The target is SsgB, a sporulation-specific cell division protein from Frankiaceae. The site is built mostly from beta strands, with Trp77 and Leu99 on one stretch of surface and Trp54, Ala98 and Phe100 on another.

Target sequence: MTIRHDSITAELALRLVVPGGAPVPVAATVRYEPADPYAISIGFRTGADEVVEWTFARQLLSDGVRRPAGDGDVQVWPAAQSGGRIVCLSLSSPSGHALFEMPRSEVLAFLRRTYSAVPLGGESDIIDLDAELALLIWGGPER

The starting design is a 66-residue minibinder: NNNIFVISGFAAIIYEKDGEPKHFYISREDYEKGIKKSEKDKEFVSFDHEGTTYKFRKKDVKIILH

Computed backbone of the complex, before any changes:
């Protein structure tokens, strides 16, 4: 049976944390391709003609919405602030670091769409043998 | 992975208060001052942020350096 999967995308208004300055708004597109079911990619618009793209585990983003997750180049953690709840994304490379604040509700909505398309544990159906799953994100919206 | 924006010189201090995840950012200098003031204390660490001194049990705080 051939599985048809459209890519799942969301446009996010991120805030780049700048030490000693006002945060910089950064537009980004987060993407999930069911054909690559373990991964999330984010394209950051860094200028008029420039996009920087990063790829990391869907599970890392999902864990990081609830509690600090990651241990290498990508770290994710939740936080509450005056403007609402956010999810922080810290990226490290040999050329430097970046810290982004993402709106939590939009990250959760995006993740729920990805898990509706390919449930937790159902990633093996895309690549190999099937397994039955419960949704990773449960308990409904938080305030 | 691809290139990223270049930033440096700060730390993220990550904790919980009343069951809510919280954080703040401090300069590298304020981070280092807090570590030095706390170097002989086995249980606690303190950091100054925006005129307030925050004191944490070391086990209750996560620190990410940039």
């Amino acid at each position: 049976m051939t599985i048809r999967h459209d890519s799942i995308t969301a446009e996010l208004a991120l805030r780049l944390v700048v030490p000693g300055g006002a945060p910089v708004p950064v537009a980004a597109t987060v993407r999930y391709e069911p054909a690559d079911p373990y991964a999330i990619s984010i394209g950051f618009r860094t200028g008029a003609d420039e996009v920087v793209e990063w790829t990391f585990a869907r599970q890392l983003l999902s864990d990081g919405v609830r509690r600090p997750a990651g241990d290498g180049d990508v770290q994710v953690w939740p936080a509450a602030q005056s403007g609402g709840r956010i999810v922080c994304l810290s990226l490290s490379s040999p050329s430097g670091h970046a810290l982004f604040e993402m709106p939590r509700s939009e990250v959760l909505a995006f993740l729920r769409r990805t898990y509706s398309a390919v449930p937790l544990g159902g990633e093996s159906d895309i690549i190999d043998l099937d397994a039955e799953l419960a949704l990773l994100i449960w308990g409904g919206p938080e305030r | 992975n691809n290139n990223i924006f270049v930033i440096s010189g700060f730390a993220a201090i990550i904790y919980e208060k009343d069951g809510e995840p919280k954080h703040f950012y401090i300069s590298r200098e304020d981070y280092e001052k807090g570590i030095k003031k706390s170097e002989k204390d086995k249980e606690f660490v303190s950091f100054d942020h925006e005129g307030t001194t925050y004191k944490f049990r070391k086990k209750d705080v996560k620190i990410i350096l940039h």

All structures and binding effects here are computed, and none has been measured. Changes are always in the binder, and each step is compared with the current lead, initially the starting design.

Step 1 is F10M with Y25W, which computes as negative for binding. In the lead, binder Phe10 and Tyr25 both contact the target's Val17 and Leu99, and Tyr25 hydrogen-bonds to its Glu101. The variant cannot be placed reliably, and either change could be responsible.

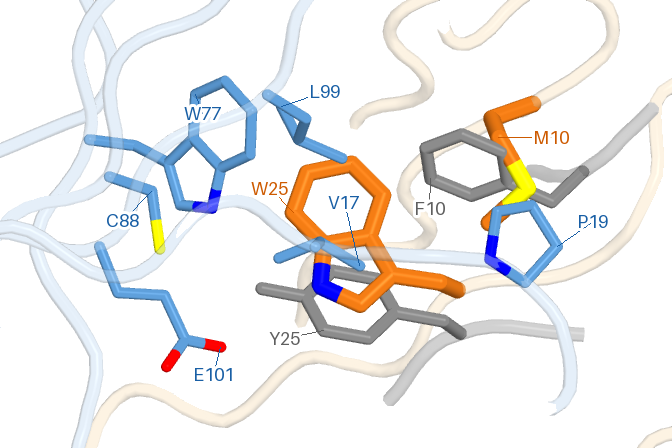
F10M and Y25W near target Val17, Leu99 and Glu101, with old side chains gray, new ones orange and target residues blue. Dashes in these pictures mark polar contacts in a single prediction; the text follows the consensus of the predictions, so the two can differ.

In step 2, E20D with H23Y improves predicted binding. On the binder's second strand, Asp20 keeps the salt bridge to target Arg85 and adds contact with Ala80. His23 hydrogen-bonded to target Trp77; Tyr23 instead lies against Trp77, Ala79, Cys88 and Leu99 and takes over the Glu101 hydrogen bond from binder Tyr25. A larger ring with a polar tip plausibly suits this mixed surface, though the changes aren't separated. Both carry forward.

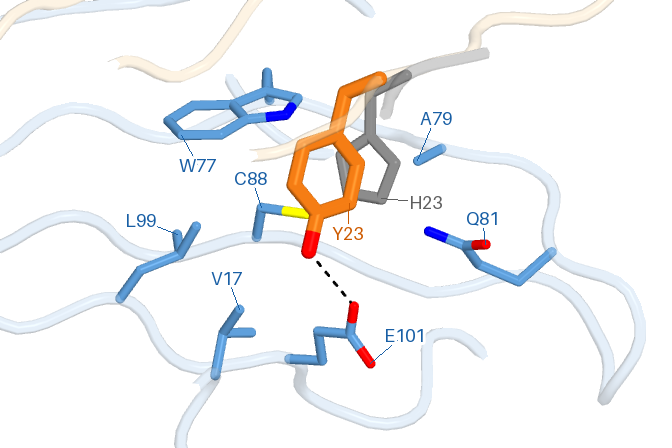
H23Y with target Trp77, Ala79, Cys88, Leu99 and Glu101.

Step 3, F5R, is probably far looser than the current lead. Phe5, in the binder's N-terminal loop, rests against target Trp54 and Ala98. Arginine yields no dependable model, perhaps because it brings a charge into hydrophobic surroundings.

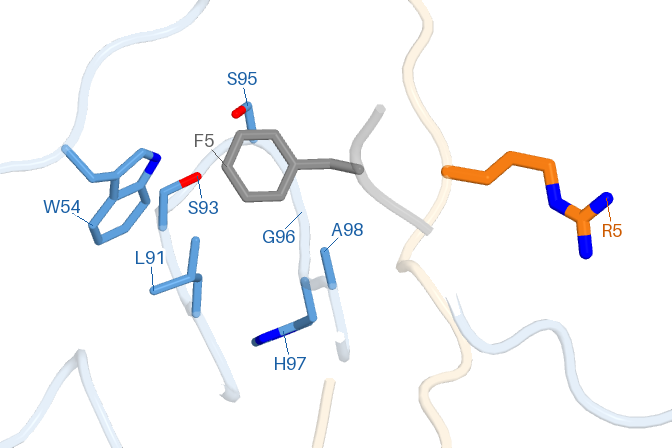
F5R laid onto the earlier pose, near target Trp54 and Ala98.

Step 4 pairs F5S with H66I and is predicted to be negative for binding. Binder Ser5 gives up the target's Trp54 and Ala98 and only grazes His97. Ile66, at the binder's C-terminus, gains target Leu99 but loses the hydrogen bond to Ser90. Either loss could matter.

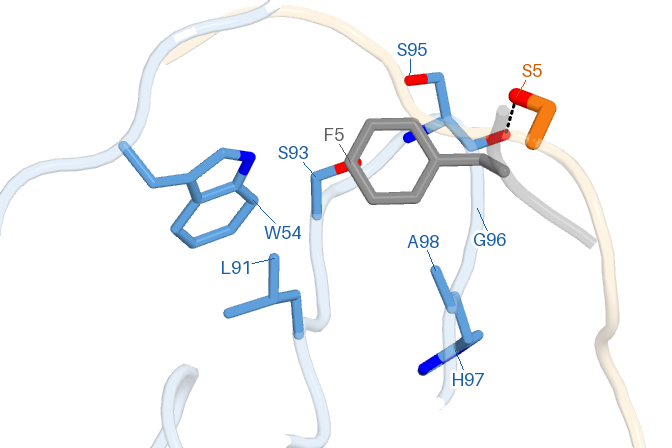
F5S with target Trp54, His97 and Ala98.

In step 5, N2Y with I4R greatly weakens predicted binding. Binder Asn2 had little contact to lose, while Ile4 sat against target Thr46 and Phe100. I would suspect the charge at position 4, but both changed and the placement is uncertain.

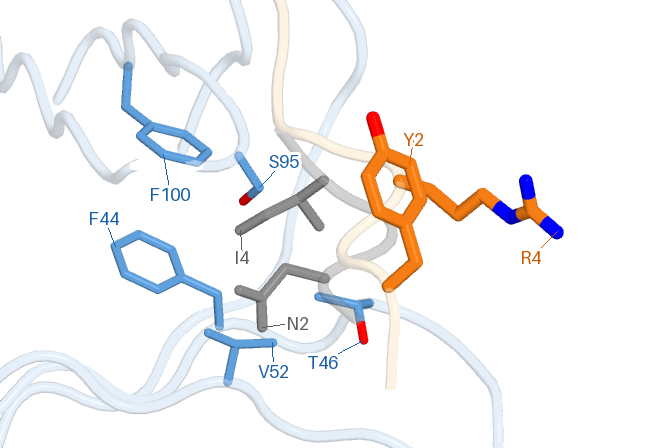
N2Y and I4R near target Thr46, Val52 and Phe100.

Step 6, A12F, is likely to be much looser than the current lead. Ala12, on the binder's first strand, already touches target Trp77. No convincing complex emerges, suggesting there is no room for a ring.

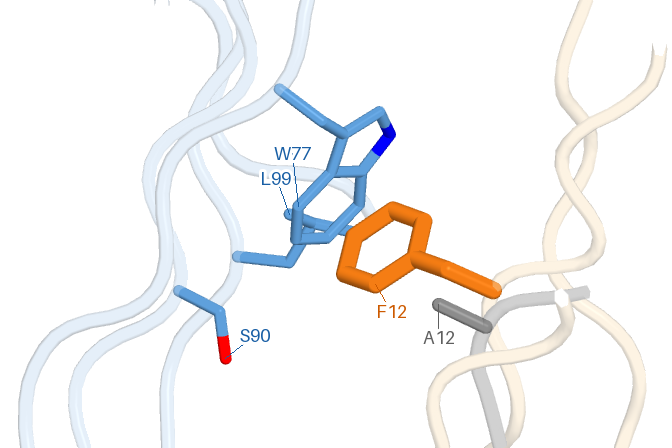
A12F laid onto the earlier pose, beside target Trp77.

Step 7, F5Y with Y25M, computes as strongly positive for binding. Binder Tyr5 trades contact with target Trp54 for the stretch from Ser95 to Ala98. Binder Met25 keeps target Leu99 but lets go of Val17 and Pro19. Meanwhile, binder Val6 reaches target Val18, and binder Ile7 gains Leu99 and a backbone hydrogen bond to His97. A better-seated loop may explain the gain, though neither change can claim it alone. Both join the lead.

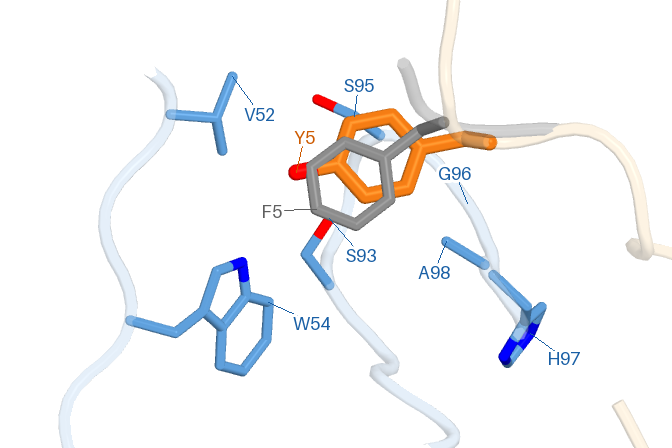
F5Y with target Trp54, Ser95, Gly96, His97 and Ala98.

In step 8, N2L improves predicted binding. Binder Asn2 only brushed target Thr46, whereas Leu2 nestles against Leu16, Val24 and Thr46 and forms a backbone hydrogen bond with Thr46. Binder Tyr5 also gains a hydrogen bond to target Trp54. Leucine probably helps by covering a greasy patch and anchoring the N-terminus. It carries forward.

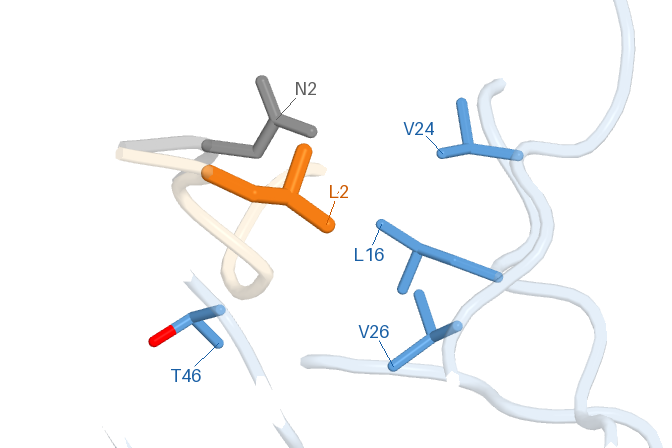
N2L with target Leu16, Val24, Val26 and Thr46.

Step 9, Y23S, is probably far looser than the current lead. Serine is too short to cover target Trp77, Ala79, Cys88 and Leu99 or to reach Glu101 as tyrosine did, and the complex is no longer modelled with confidence. This supports an important role for binder Tyr23.

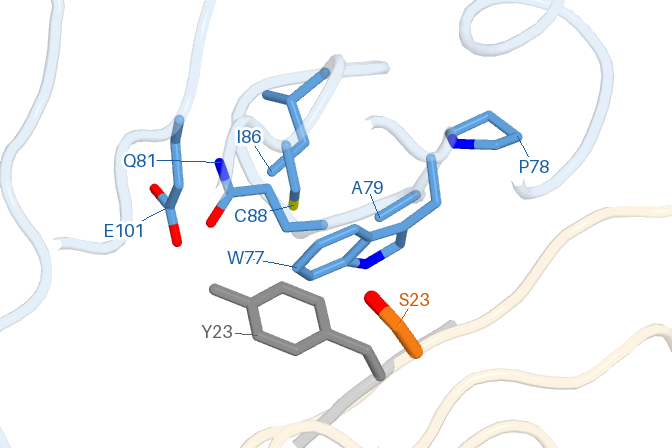
Y23S near target Trp77, Ala79, Cys88 and Glu101.

Step 10 combines S8H with D20Q, and the computed result is strongly negative. Binder Ser8 hydrogen-bonded to the backbone of target His97, and binder Asp20 paired with Arg85. Histidine may not fit and neutral glutamine cannot form a salt bridge, but without a trustworthy structure these remain guesses at the cause.

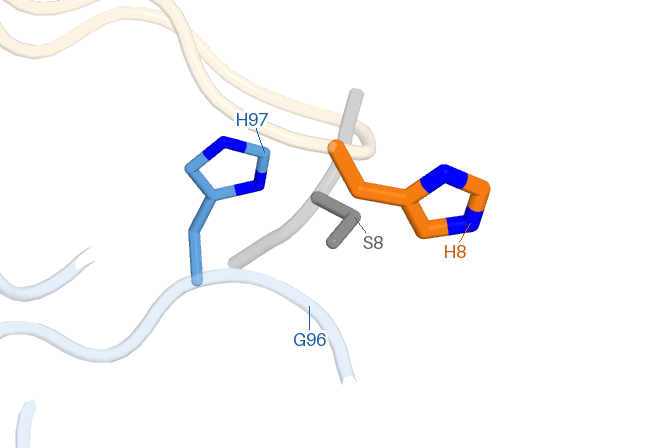
S8H laid onto the earlier pose, near target Gly96 and His97.

In step 11, I7T sharply weakens predicted binding. Binder Ile7 contacted the target's Pro19, His97, Ala98 and Leu99. Thr7 keeps only His97 and loses the backbone hydrogen bond to it. The whole binder shifts, and its Leu2 leaves target Leu16. Threonine is also beta-branched, so the missing hydrophobic bulk is the likely problem.

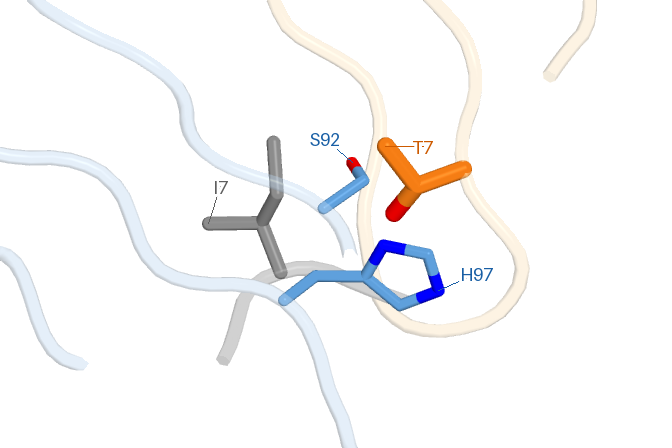
I7T near target Ser92 and His97, with the old binder laid onto the new pose.

Step 12, I7T with I14E, is probably much looser than the current lead. Besides shrinking position 7, it puts a charge where binder Ile14 met target Trp77, and no reliable placement results. Since I7T does badly alone, this says little about glutamate.

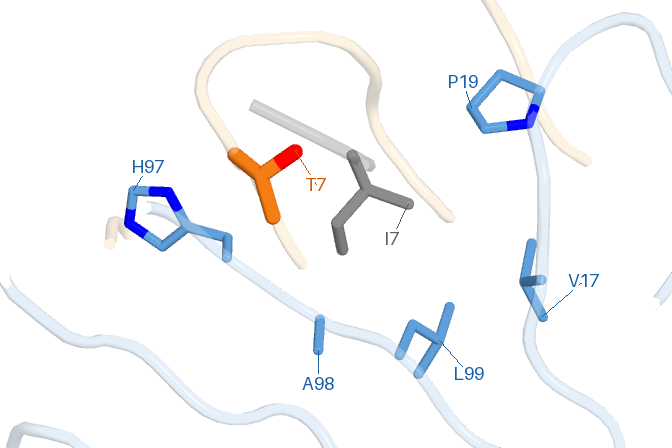
I7T laid onto the earlier pose, near target Pro19, His97, Ala98 and Leu99.

Step 13, I64F, computes as strongly negative for binding. Ile64, on the binder's last strand, fits against target Gln75 and Trp77. Phenylalanine leaves the binding mode unresolved, possibly because the ring crowds the interface or the binder's own sheet.

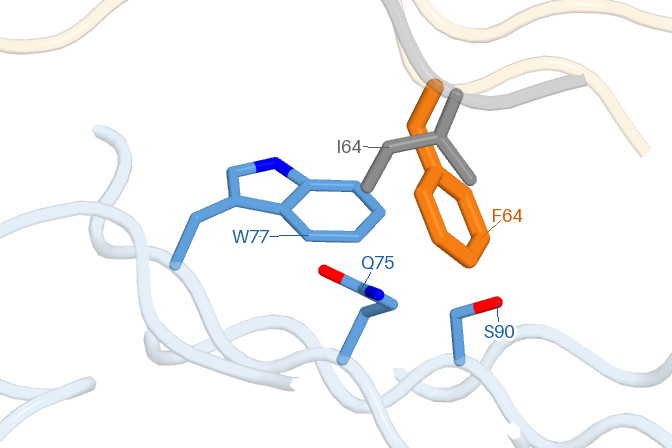
I64F laid onto the earlier pose, near target Gln75 and Trp77.

In step 14, N3W with Y5L greatly weakens predicted binding. Binder Asn3 made little contact, while Trp3 reaches the target's Val52, Trp54, Leu91 and Phe100. However, binder Leu5 moves to target Leu16, abandoning the Trp54 hydrogen bond and the Ser95 to Ala98 stretch. Binder Leu2 loses target Leu16, and Asn1 loses Glu50. The new contacts apparently don't repay the loop's rearrangement.

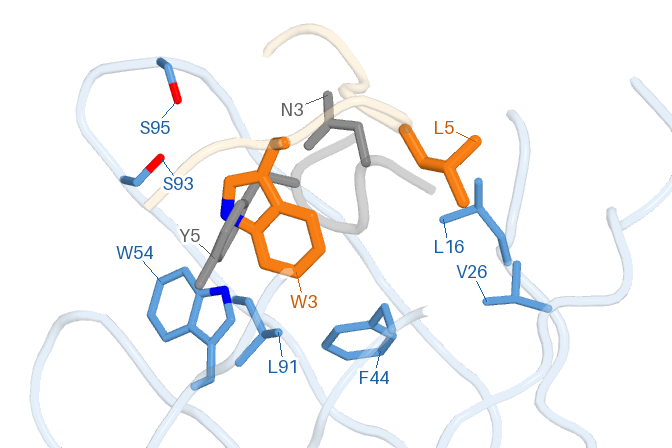
N3W and Y5L near target Leu16, Trp54 and Leu91, with the old binder laid onto the new pose.

Step 15, P21K, is likely far looser than the current lead. Binder Pro21 lay against target Pro78 and Ala79, with a backbone hydrogen bond to Ala80. The lysine variant has no credible docking position. Losing proline's rigidity, or adding positive charge near target Arg85, could explain it.

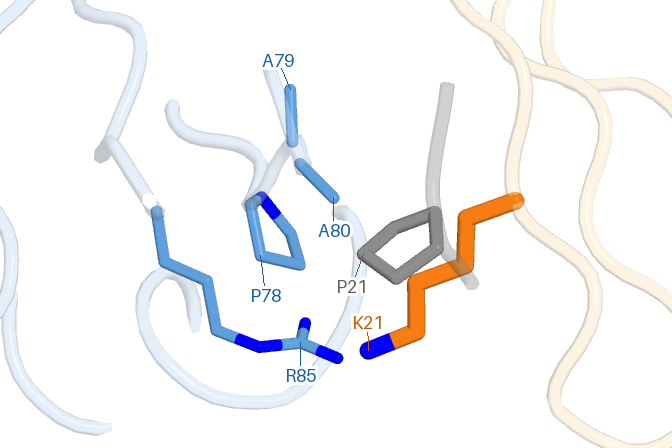
P21K laid onto the earlier pose, near target Pro78, Ala79, Ala80 and Arg85.

Step 16, L2K with P21D, is predicted to be strongly negative for binding. Both positions keep their backbone hydrogen bonds, but binder Lys2 loses packing against target Leu16 and Thr46, and binder Asp21 loses Ala79. Binder Tyr5 also drops its bond to target Trp54. Backbone pairing seems insufficient without nonpolar side chains, though the blame can't be divided.

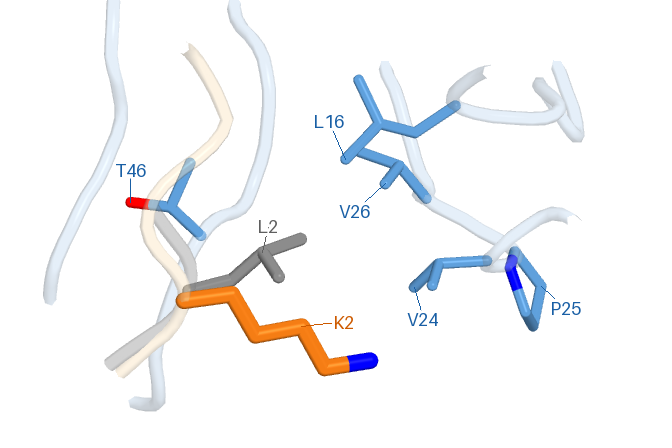
L2K with target Leu16, Val24 and Thr46.

In step 17, I7M with K62Y weakens predicted binding. Binder Met7 keeps most of isoleucine's contacts but loses target Ala98, while Tyr62 touches target Pro68 as lysine did. Binder Leu2 slips off target Val24, and binder Ser8 loses its hydrogen bond to His97. Contacts gained elsewhere don't appear to compensate, and neither change is tested alone.

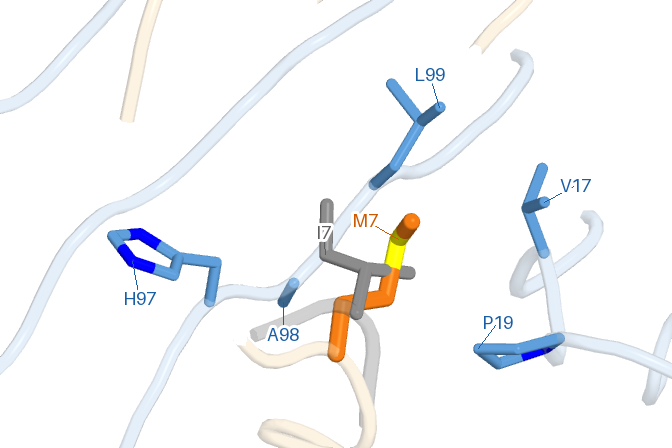
I7M with target Pro19, His97, Ala98 and Leu99.

The best design overall is the lead from step 8, carrying N2L, F5Y, E20D, H23Y and Y25M. It is predicted to bind far better than the start, with a confidently modelled interface.

Final sequence: NLNIYVISGFAAIIYEKDGDPKYFMISREDYEKGIKKSEKDKEFVSFDHEGTTYKFRKKDVKIILH

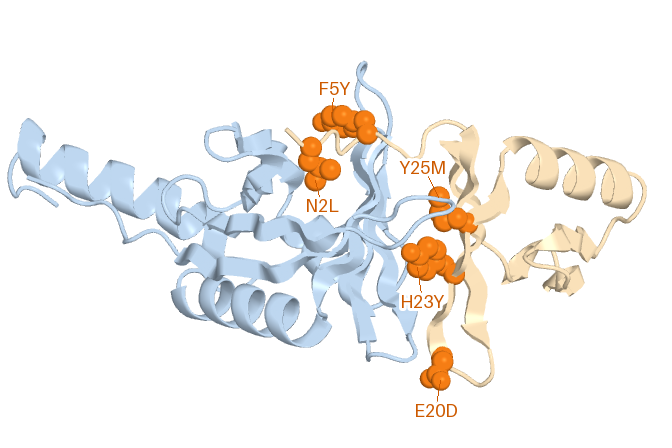
The final complex, with the target pale blue, the binder pale orange and side chains that differ from the start as orange spheres.

For this target, the predictions favor a well-anchored N-terminal loop in the binder. That means leucine at position 2 against target Leu16 and Val24, an aromatic at 5 (tyrosine in the best design) beside Trp54, and isoleucine at 7 over Pro19 and Leu99, with backbone pairing to His97.

On the binder's strands, they favor Tyr23 spanning the target's Trp77, Leu99 and Glu101, Pro21 against its Pro78 and Ala79, and the existing Ala12 and Ile64 beside its Trp77. An acid at binder position 20 facing target Arg85 and methionine at binder position 25 also belong to the best design, although neither is tested in isolation.

The predictions argue against charges at the binder's nonpolar contacts, clearest at positions 5 and 21, against small polar residues at 7 and 23, and against phenylalanine at 12 or 64.